# A two-helix minibinder against a Brenneria YrhA family protein

The binder covers a surface where helices of the target present tryptophan, leucine and valine side chains, bordered by strands and loops rich in acidic residues. The target is a YrhA family protein from an unclassified Brenneria, possibly a single domain of it, and the binder is a 64-residue minibinder. All structures and binding outcomes here are computed predictions, not measurements.

Target sequence: MTEIEAVVIMINRLADQLDYQKNPGYLGLLPYYDFGRKIAIDQPHFWREYGAFVRLTDGFAIDGTRIFGIESDEESSEYNRLKDNNDWLTLVPDLYDERMDGLIVIGEDGTDTFVYDTVSQRFEHA

Starting binder: MSKERLKKLEKELAELTEILRELRELMDSGNDSMYVKIKYKEAKNDVIKVLKEIKEAEEEEERR

A model of the two together, with the target as the first chain:
């Protein structure tokens, strides 16, 4: 499955579920996180695309698939935040994995991790 | 008191780190069954939880 097809499938799942979900959109300023791991701070393509998603819903979880948000209010949302799911890779030096260099982790399902590759500027799964 | 809590949390983090390293080595060697992948994600989520608890304990101390 190509990266484009995976993104389209994810978007279609989101559209189908947004009518029934109660996660509000994120309305604050986009945070432009410093993800470390050789990721340049200014990622305009990422924040344009991911930003559009979080304006509709600040993260979501369905059928074991989840996309991380910025400030989700649900009790389990502490484990669903974009920042937390990227920070652990650098906050624990023994767990640093150079294969994740340049990749922003945006979501996961039971077996795959969904990422944005800042070098190729593509959303993909790893 | 808060130093004792932080020591406990740091021990938990070290244990989780060792588990994640072992699981990562299994996946790197080709042993990437659904069970291994699920355990990796569970341990990762536990790391995130412990890191947030460490941060909360540090912020509580700072407020004092």
């Amino acid at each position: 499955m190509t990266e484009i097809e995976a993104v389209v499938i994810m978007i279609n799942r989101l559209a189908d579920q947004l009518d029934y979900q109660k996660n509000p959109g994120y309305l604050g300023l986009l945070p432009y996180y410093d993800f470390g791991r050789k990721i340049a701070i200014d990622q305009p393509h990422f924040w344009r695309e991911y930003g559009a998603f979080v304006r509709l819903t600040d993260g979501f979880a369905i059928d074991g698939t989840r996309i991380f948000g910025i400030e989700s209010d649900e009790e389990s949302s502490e484990y669903n935040r974009l920042k937390d799911n990227n920070d652990w890779l650098t906050l624990v030096p023994d767990l640093y994995d150079e294969r994740m260099d340049g990749l922003i982790v945006i979501g996961e399902d039971g077996t795959d991790t969904f990422v944005y590759d800042t070098v190729s500027q593509r959303f993909e799964h790893a | 008191m808060s130093k004792e809590r932080l020591k406990k949390l740091e021990k938990e983090l070290a244990e989780l780190t060792e588990i994640l390293r072992e699981l990562r080595e299994l996946m790197d060697s080709g042993n990437d069954s659904m069970y291994v992948k699920i355990k990796y994600k569970e341990a990762k989520n536990d790391v995130i939880k412990v890191l947030k608890e460490i941060k909360e304990a540090e912020e509580e101390e700072e407020r004092r």

Helix 1 of the binder runs past target Val92, Leu95 and Arg99. Helix 2 stretches from the target's loop at Gly110, across Trp88, to Tyr79. Each mutant is built on the reference, meaning the best design so far, and compared with it.

## The edges and center of the interface

What happens when the starting binder receives R24N and D28E in helix 1, with K41T and K52D in helix 2?

Predicted affinity decreases sharply. The mutant cannot be placed reliably, so only the old contacts are known: Arg24 hydrogen-bonded to the backbone of target Leu95, Asp28 paired with Arg99, Lys41 lay against Glu108 and Gly110, and Lys52 paired with Asp84. An aspartate at 52 might repel that last partner, but no mutation can be singled out.

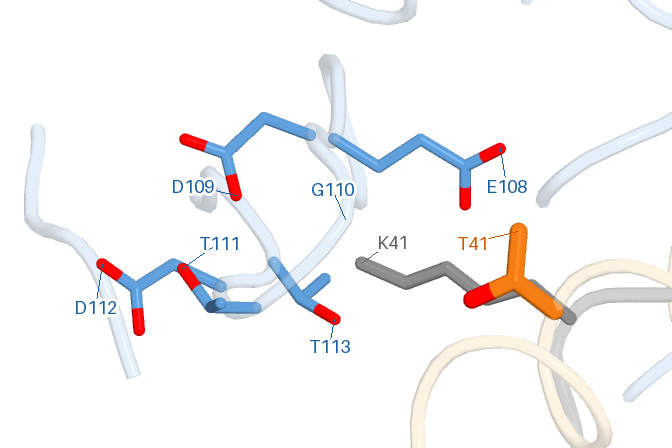
K41T beside target residues Glu108 to Thr113, with the old side chain gray, the new one orange and the target's residues blue. Each close-up shows one of several predicted models, with close polar atoms joined by dashes; only those that persist from model to model count as bonds in the text.

How does the binder respond to L13W in helix 1 and K44N in helix 2?

There is a large decrease in predicted affinity, and the binding geometry is uncertain. Leu13 rested on target Val92, where tryptophan may be too bulky. Lys44 lay along target Trp88, hydrogen-bonded to Asn85 and formed a salt bridge with Glu108, a combination that short, neutral asparagine is unlikely to reproduce.

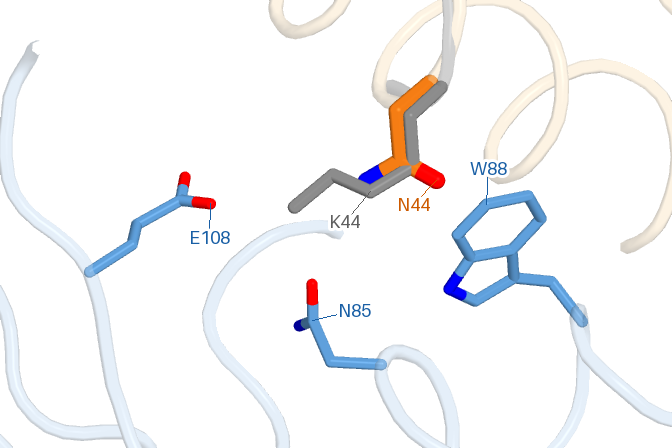
K44N, laid onto the earlier design's pose, with target Asn85, Trp88 and Glu108.

What follows from R21K in helix 1 and K41Y in helix 2?

Predicted affinity increases, and this mutant becomes the reference. Position 21 only grazes the target with either side chain. Tyr41 keeps the lysine's contacts with target Glu108 and Gly110, extends over Thr111 and Asp112, and hydrogen-bonds to Thr113. Binder Asn45 also gains a hydrogen bond to Glu108. Fuller coverage of this loop is the likeliest explanation.

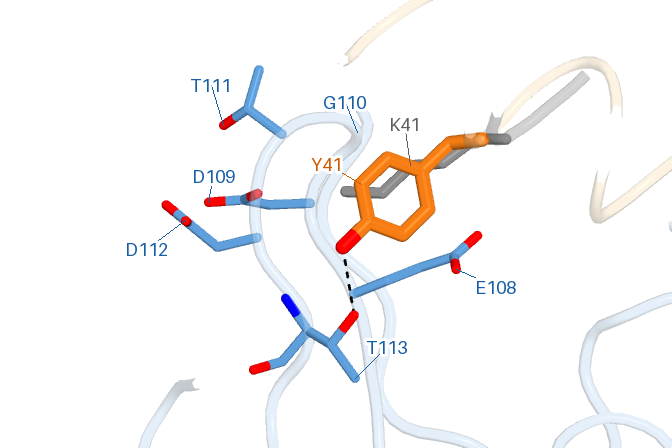
K41Y with the target stretch from Glu108 to Thr113.

## Helix 1 and the middle of helix 2

What is the effect of R24K and D28A, a turn apart in helix 1?

The pair decreases predicted affinity. Lys24 forms a salt bridge with target Asp97 but lacks the arginine's hydrogen bond to the Leu95 backbone, while Ala28 gives up the salt bridge to Arg99. The new charge pair apparently does not repay these losses.

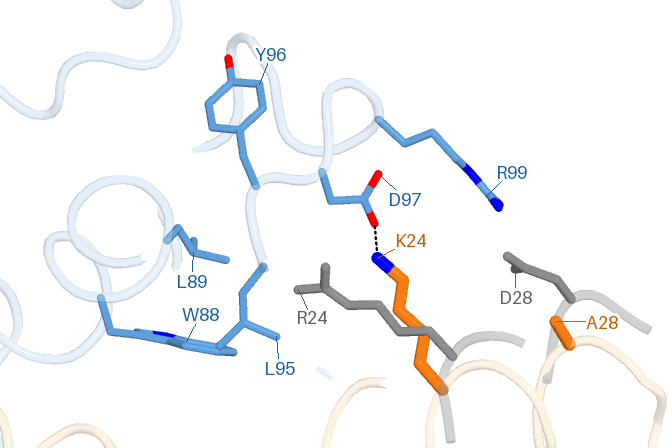
R24K and D28A near target Leu95, Asp97 and Arg99.

How do the helix 2 neighbors Y40I and Y41E fare?

Predicted affinity decreases steeply. Glu41 abandons the tyrosine's contacts from target Gly110 to Thr113 and sets a negative charge beside Glu108, which probably repels it. Ile40 loses a faint contact with target Trp88, and binder Asn45 loses its hydrogen bond to Glu108.

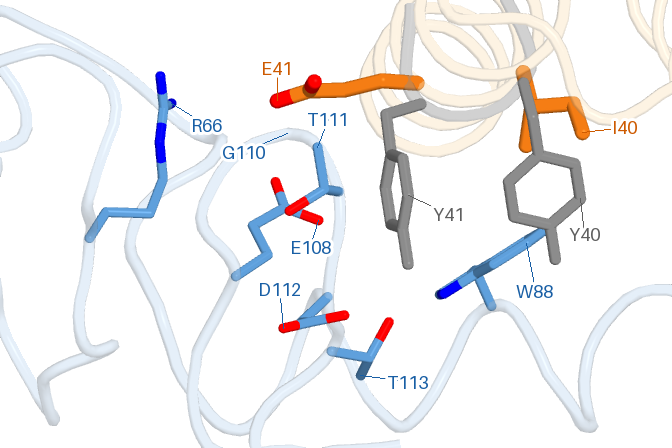
Y41E and Y40I with target Trp88, Glu108 and Gly110 to Thr113.

What comes of Y40F with L51A, both in helix 2?

A large decrease in predicted affinity results. Leu51 nestled among target Trp88, Leu91 and Val92, whereas alanine reaches only Leu91, probably leaving a gap in the hydrophobic center. Phe40 brushes Trp88 as tyrosine did, though its missing hydroxyl may also matter.

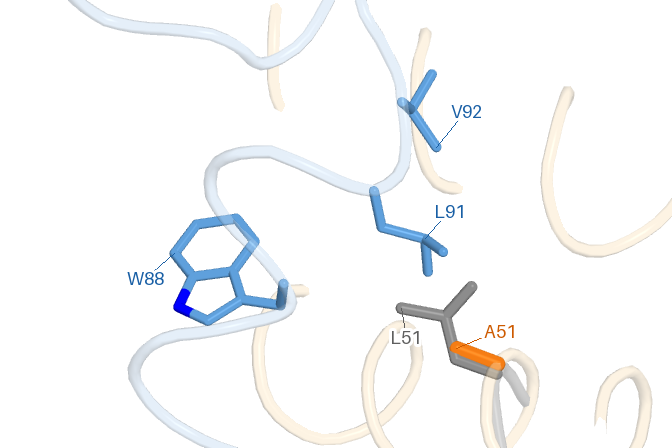
L51A facing target Trp88, Leu91 and Val92.

And if Y40F is paired with R24H in helix 1?

Here too, predicted affinity decreases greatly. His24 hydrogen-bonds to target Asp97 and Arg99 in place of the arginine's bond to the Leu95 backbone, and Phe40 still just skims Trp88. That backbone bond may be important, but the contacts do not readily explain so large an effect.

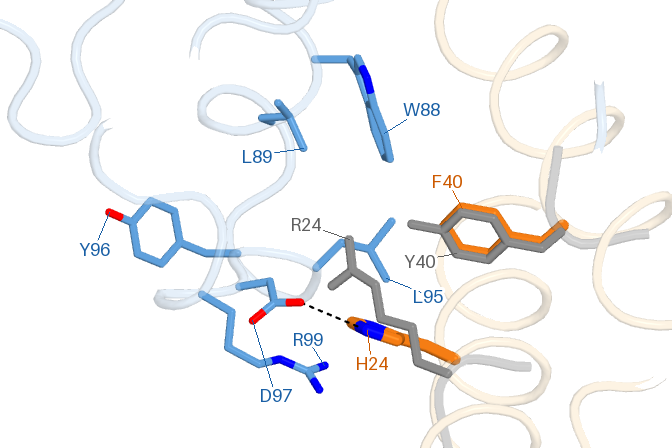
R24H and Y40F with target Trp88, Leu95, Asp97 and Arg99.

## The target's loops and the Leu95 region

What do I38S, Y41M, N45R and I48V do together along helix 2?

They increase predicted affinity, and this mutant takes over as the reference. Arg45 replaces the asparagine's hydrogen bond to target Glu108 with a salt bridge and bonds to the Asp109 backbone, despite lying near the positive Arg66. Met41 covers Glu108, Gly110 and Thr111 without the tyrosine's hydrogen bonds. Val48 keeps the isoleucine's contacts with Asp84, Asn85 and Trp88 but leaves Tyr79, and position 38 stays marginal. Arginine plausibly suits this acidic edge, though the credit belongs to the group.

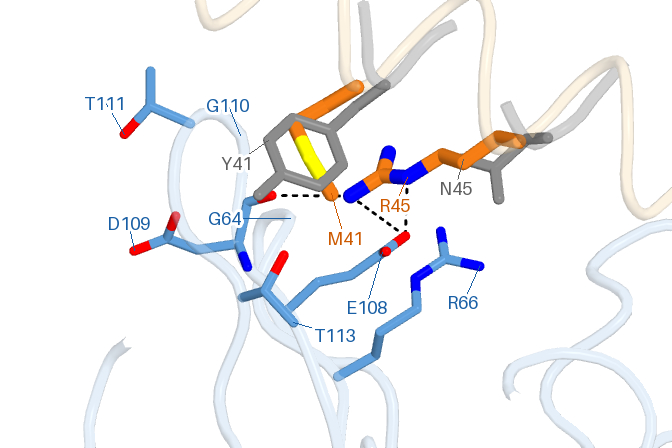
Y41M and N45R with target Arg66 and Glu108 to Thr111.

Where do L20I in helix 1 and K37Y in helix 2 lead?

Predicted affinity decreases. Ile20 meets target Leu95 as leucine did. Lys37 touched only Thr111, while Tyr37 spreads from Gly110 to Asp112 and hydrogen-bonds to Thr113. However, binder Met41 loses Gly110 and Thr111, and Arg45 loses its backbone bond, suggesting that the ring competes with its neighbors for the loop.

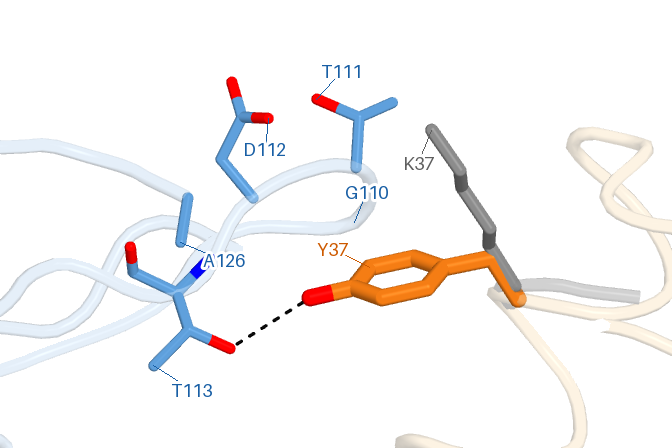
K37Y against target Gly110 to Thr113.

How does the reference take R24K in helix 1 with Y40I in helix 2?

The mutant shows a steep decrease in predicted affinity. Lys24 loses the arginine's hold on target Leu95 and merely grazes Asp97, while Ile40 no longer reaches Trp88. Binder Val47 also slips off Leu95. Every replacement of Tyr40 so far accompanies a large decrease, so it may have a structural role that its light contact does not reveal.

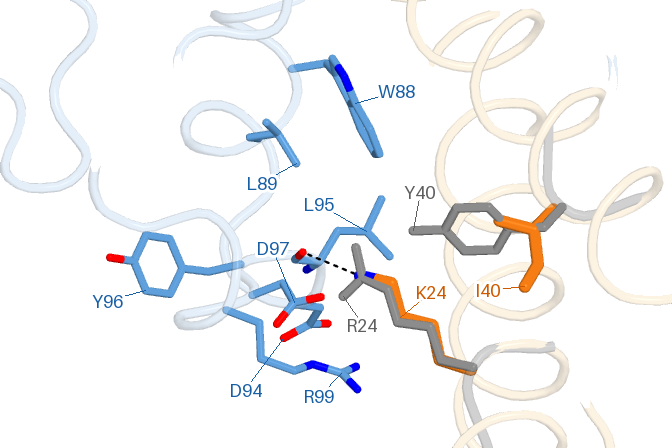
R24K and Y40I near target Trp88, Leu95 and Asp97.

What about K49A and K52R, farther along helix 2?

Predicted affinity is essentially unchanged, and the reference stays. Ala49 still touches target Tyr79. Arg52 adds salt bridges to Asp73 and Asp84 but, like the lysine, sits near the positive Arg81, and binder Arg45 loses its bond to the Asp109 backbone. Gains and losses may cancel.

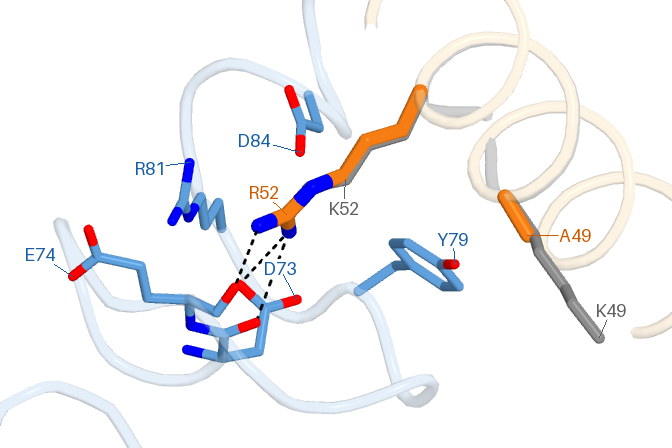
K52R and K49A with target Asp73, Tyr79, Arg81 and Asp84.

What results from R24Q and E25N in helix 1, plus K37R and V47L in helix 2?

The set decreases predicted affinity. Arg37 adds a hydrogen bond to the backbone of target Thr111 and a salt bridge to Asp112. Leu47 keeps the valine's contacts with Trp88 and Leu95, and position 25 stays off the interface. Gln24 lets go of Leu95, a plausible cause, since every replacement of Arg24 so far accompanies a decrease.

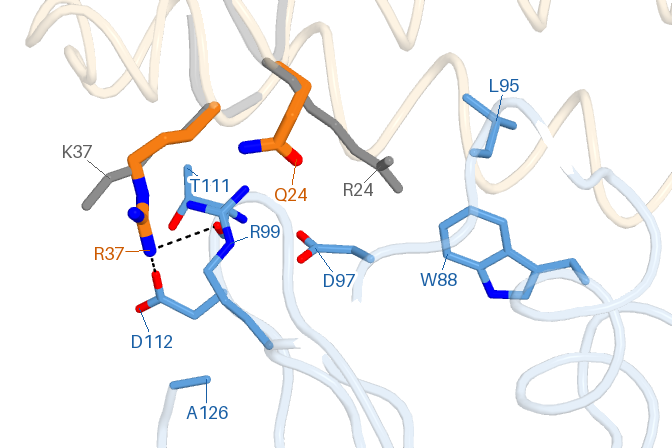
R24Q and K37R with target Leu95, Asp97, Thr111 and Asp112.

## Helix 2 across Trp88 and Tyr79

How do M34Q and V48Y, both in helix 2, affect the design?

Predicted affinity decreases sharply. Gln34 touches target Thr111 as methionine did. Tyr48 trades the valine's contact with Asp84 for Tyr79 and hydrogen-bonds to Asn85 and Trp88, but binder Lys44 loses its own bond to Asn85. The ring may crowd a site that accommodates valine or isoleucine.

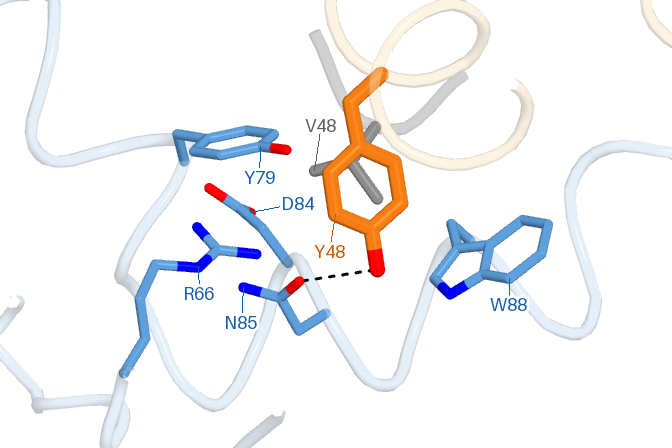
V48Y among target Tyr79, Asp84, Asn85 and Trp88.

What happens with the adjacent helix 2 mutations L51F and K52Y?

The decrease in predicted affinity is large. Phe51 adds target Asp87 to the leucine's contacts, and Tyr52 keeps Tyr79, reaches Asp84 and hydrogen-bonds to Arg81. Elsewhere, binder Leu13 leaves Val92 and Lys44 loses its bond to Asn85. The rings perhaps wedge the helices out of position.

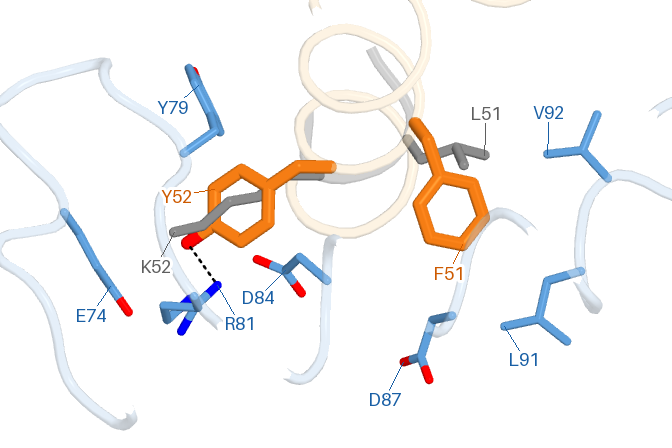
K52Y and L51F with target Tyr79, Arg81, Asp84, Asp87, Leu91 and Val92.

What is the result of K21F in helix 1 with K37Y, S38A and V48P in helix 2?

Predicted affinity decreases drastically, and no dependable complex emerges. Lys21 and Ser38 had only slight contacts, and Lys37 rested on target Thr111. Val48 sat against Asp84, Asn85 and Trp88, so a helix-distorting proline there is the leading suspect.

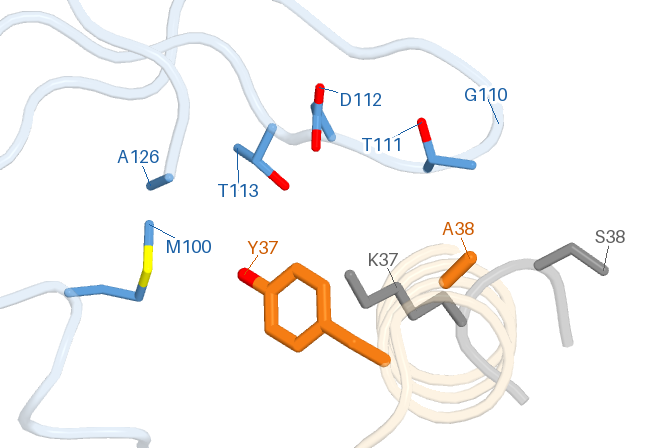
K37Y and S38A beside target Gly110 to Thr113.

How does the binder fare with K52V and E56L, late in helix 2?

Predicted affinity increases, making this mutant the reference. Val52 keeps the contact with target Tyr79, adds Asp84 and removes a positive charge from beside Arg81. Binder Lys55 now forms a salt bridge with Asp84. Position 56 has no lasting contact before or after, so the valine looks the likelier contributor, although it is not tested alone.

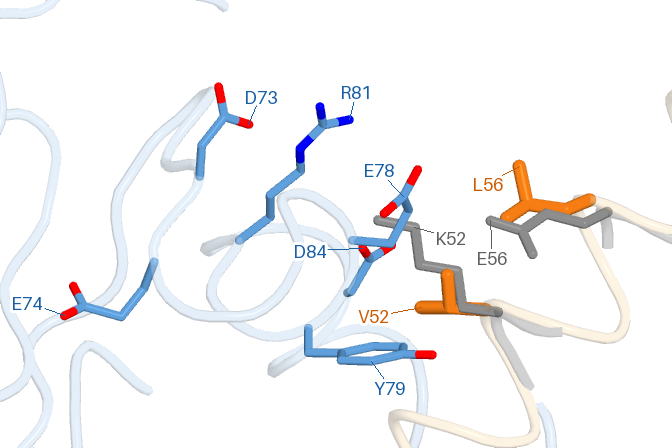
K52V and E56L near target Tyr79, Arg81 and Asp84.

What follows from D28L in helix 1 with K44P, V47I and V52H in helix 2?

These mutations greatly decrease predicted affinity. Pro44 still touches target Trp88, but loses the lysine's bonds to Asn85 and Glu108 and may bend the helix. Leu28 meets Arg99 without a salt bridge, Ile47 loses Leu95, and His52 loses Asp84. Any of these could contribute.

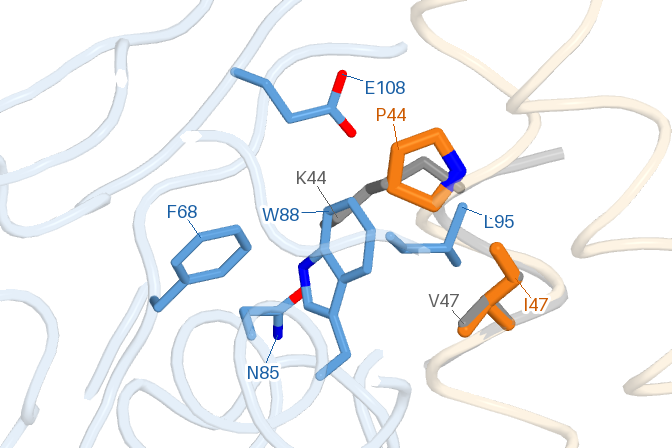
K44P and V47I with target Asn85, Trp88, Leu95 and Glu108.

What do D28E in helix 1 and S38Y, K49S and V52H in helix 2 bring?

They bring a decrease in predicted affinity. Glu28 preserves the salt bridge to target Arg99, Tyr38 makes firmer contact with Gly110, and Ser49 hydrogen-bonds to Tyr79 as binder Glu53 stops doing so. His52 leaves Tyr79 and Asp84 for Glu78, which may be the main cost.

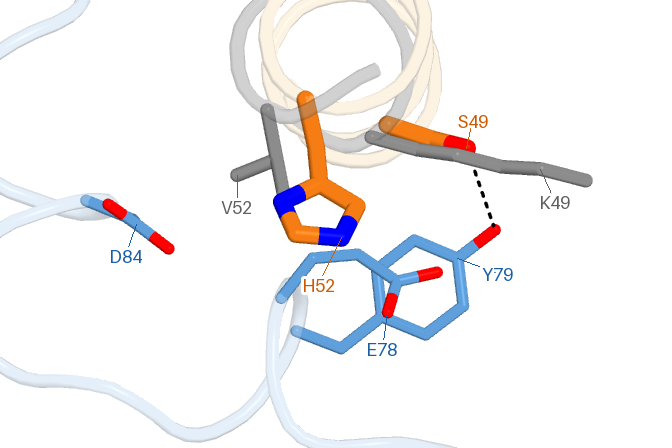
V52H and K49S with target Glu78, Tyr79 and Asp84.

## What this target wants from a binder

The best design is the K52V and E56L mutant, which also carries R21K, I38S, K41M, N45R and I48V relative to the start. Its predicted affinity is far higher than the starting binder's, and its interface is modelled with confidence.

Final binder: MSKERLKKLEKELAELTEILKELRELMDSGNDSMYVKSKYMEAKRDVVKVLVEIKLAEEEEERR

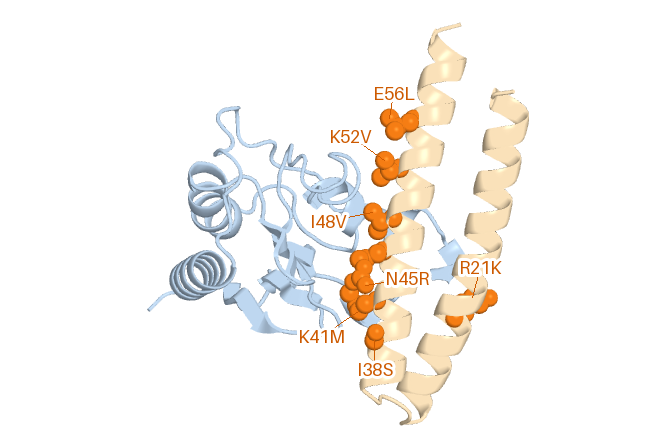
The final complex, with the target pale blue, the binder pale orange and side chains that differ from the start as orange spheres.

The predictions favor moderately sized aliphatic side chains over target Trp88, Leu91, Val92 and Leu95, supplied by binder Leu13, Leu20, Val47, Val48 and Leu51. Around this center they favor Arg24 for the Leu95 backbone, an acid at 28 for Arg99, and Lys44 and Arg45 for Glu108. Position 41 does best with a large uncharged residue, methionine or tyrosine, over the Gly110 loop. Valine suits position 52 against Tyr79 and Asp84, leaving Lys55 to pair with Asp84.

The predictions disfavor an acid at 41 or 52, proline within helix 2, rings at 13, 37, 48, 51 or 52, alanine at 51, and replacement of Arg24, Tyr40 or Lys44. Because the mutations come in groups, each preference is an inference. Across these models, new contacts often fail to help when established ones are lost along the way.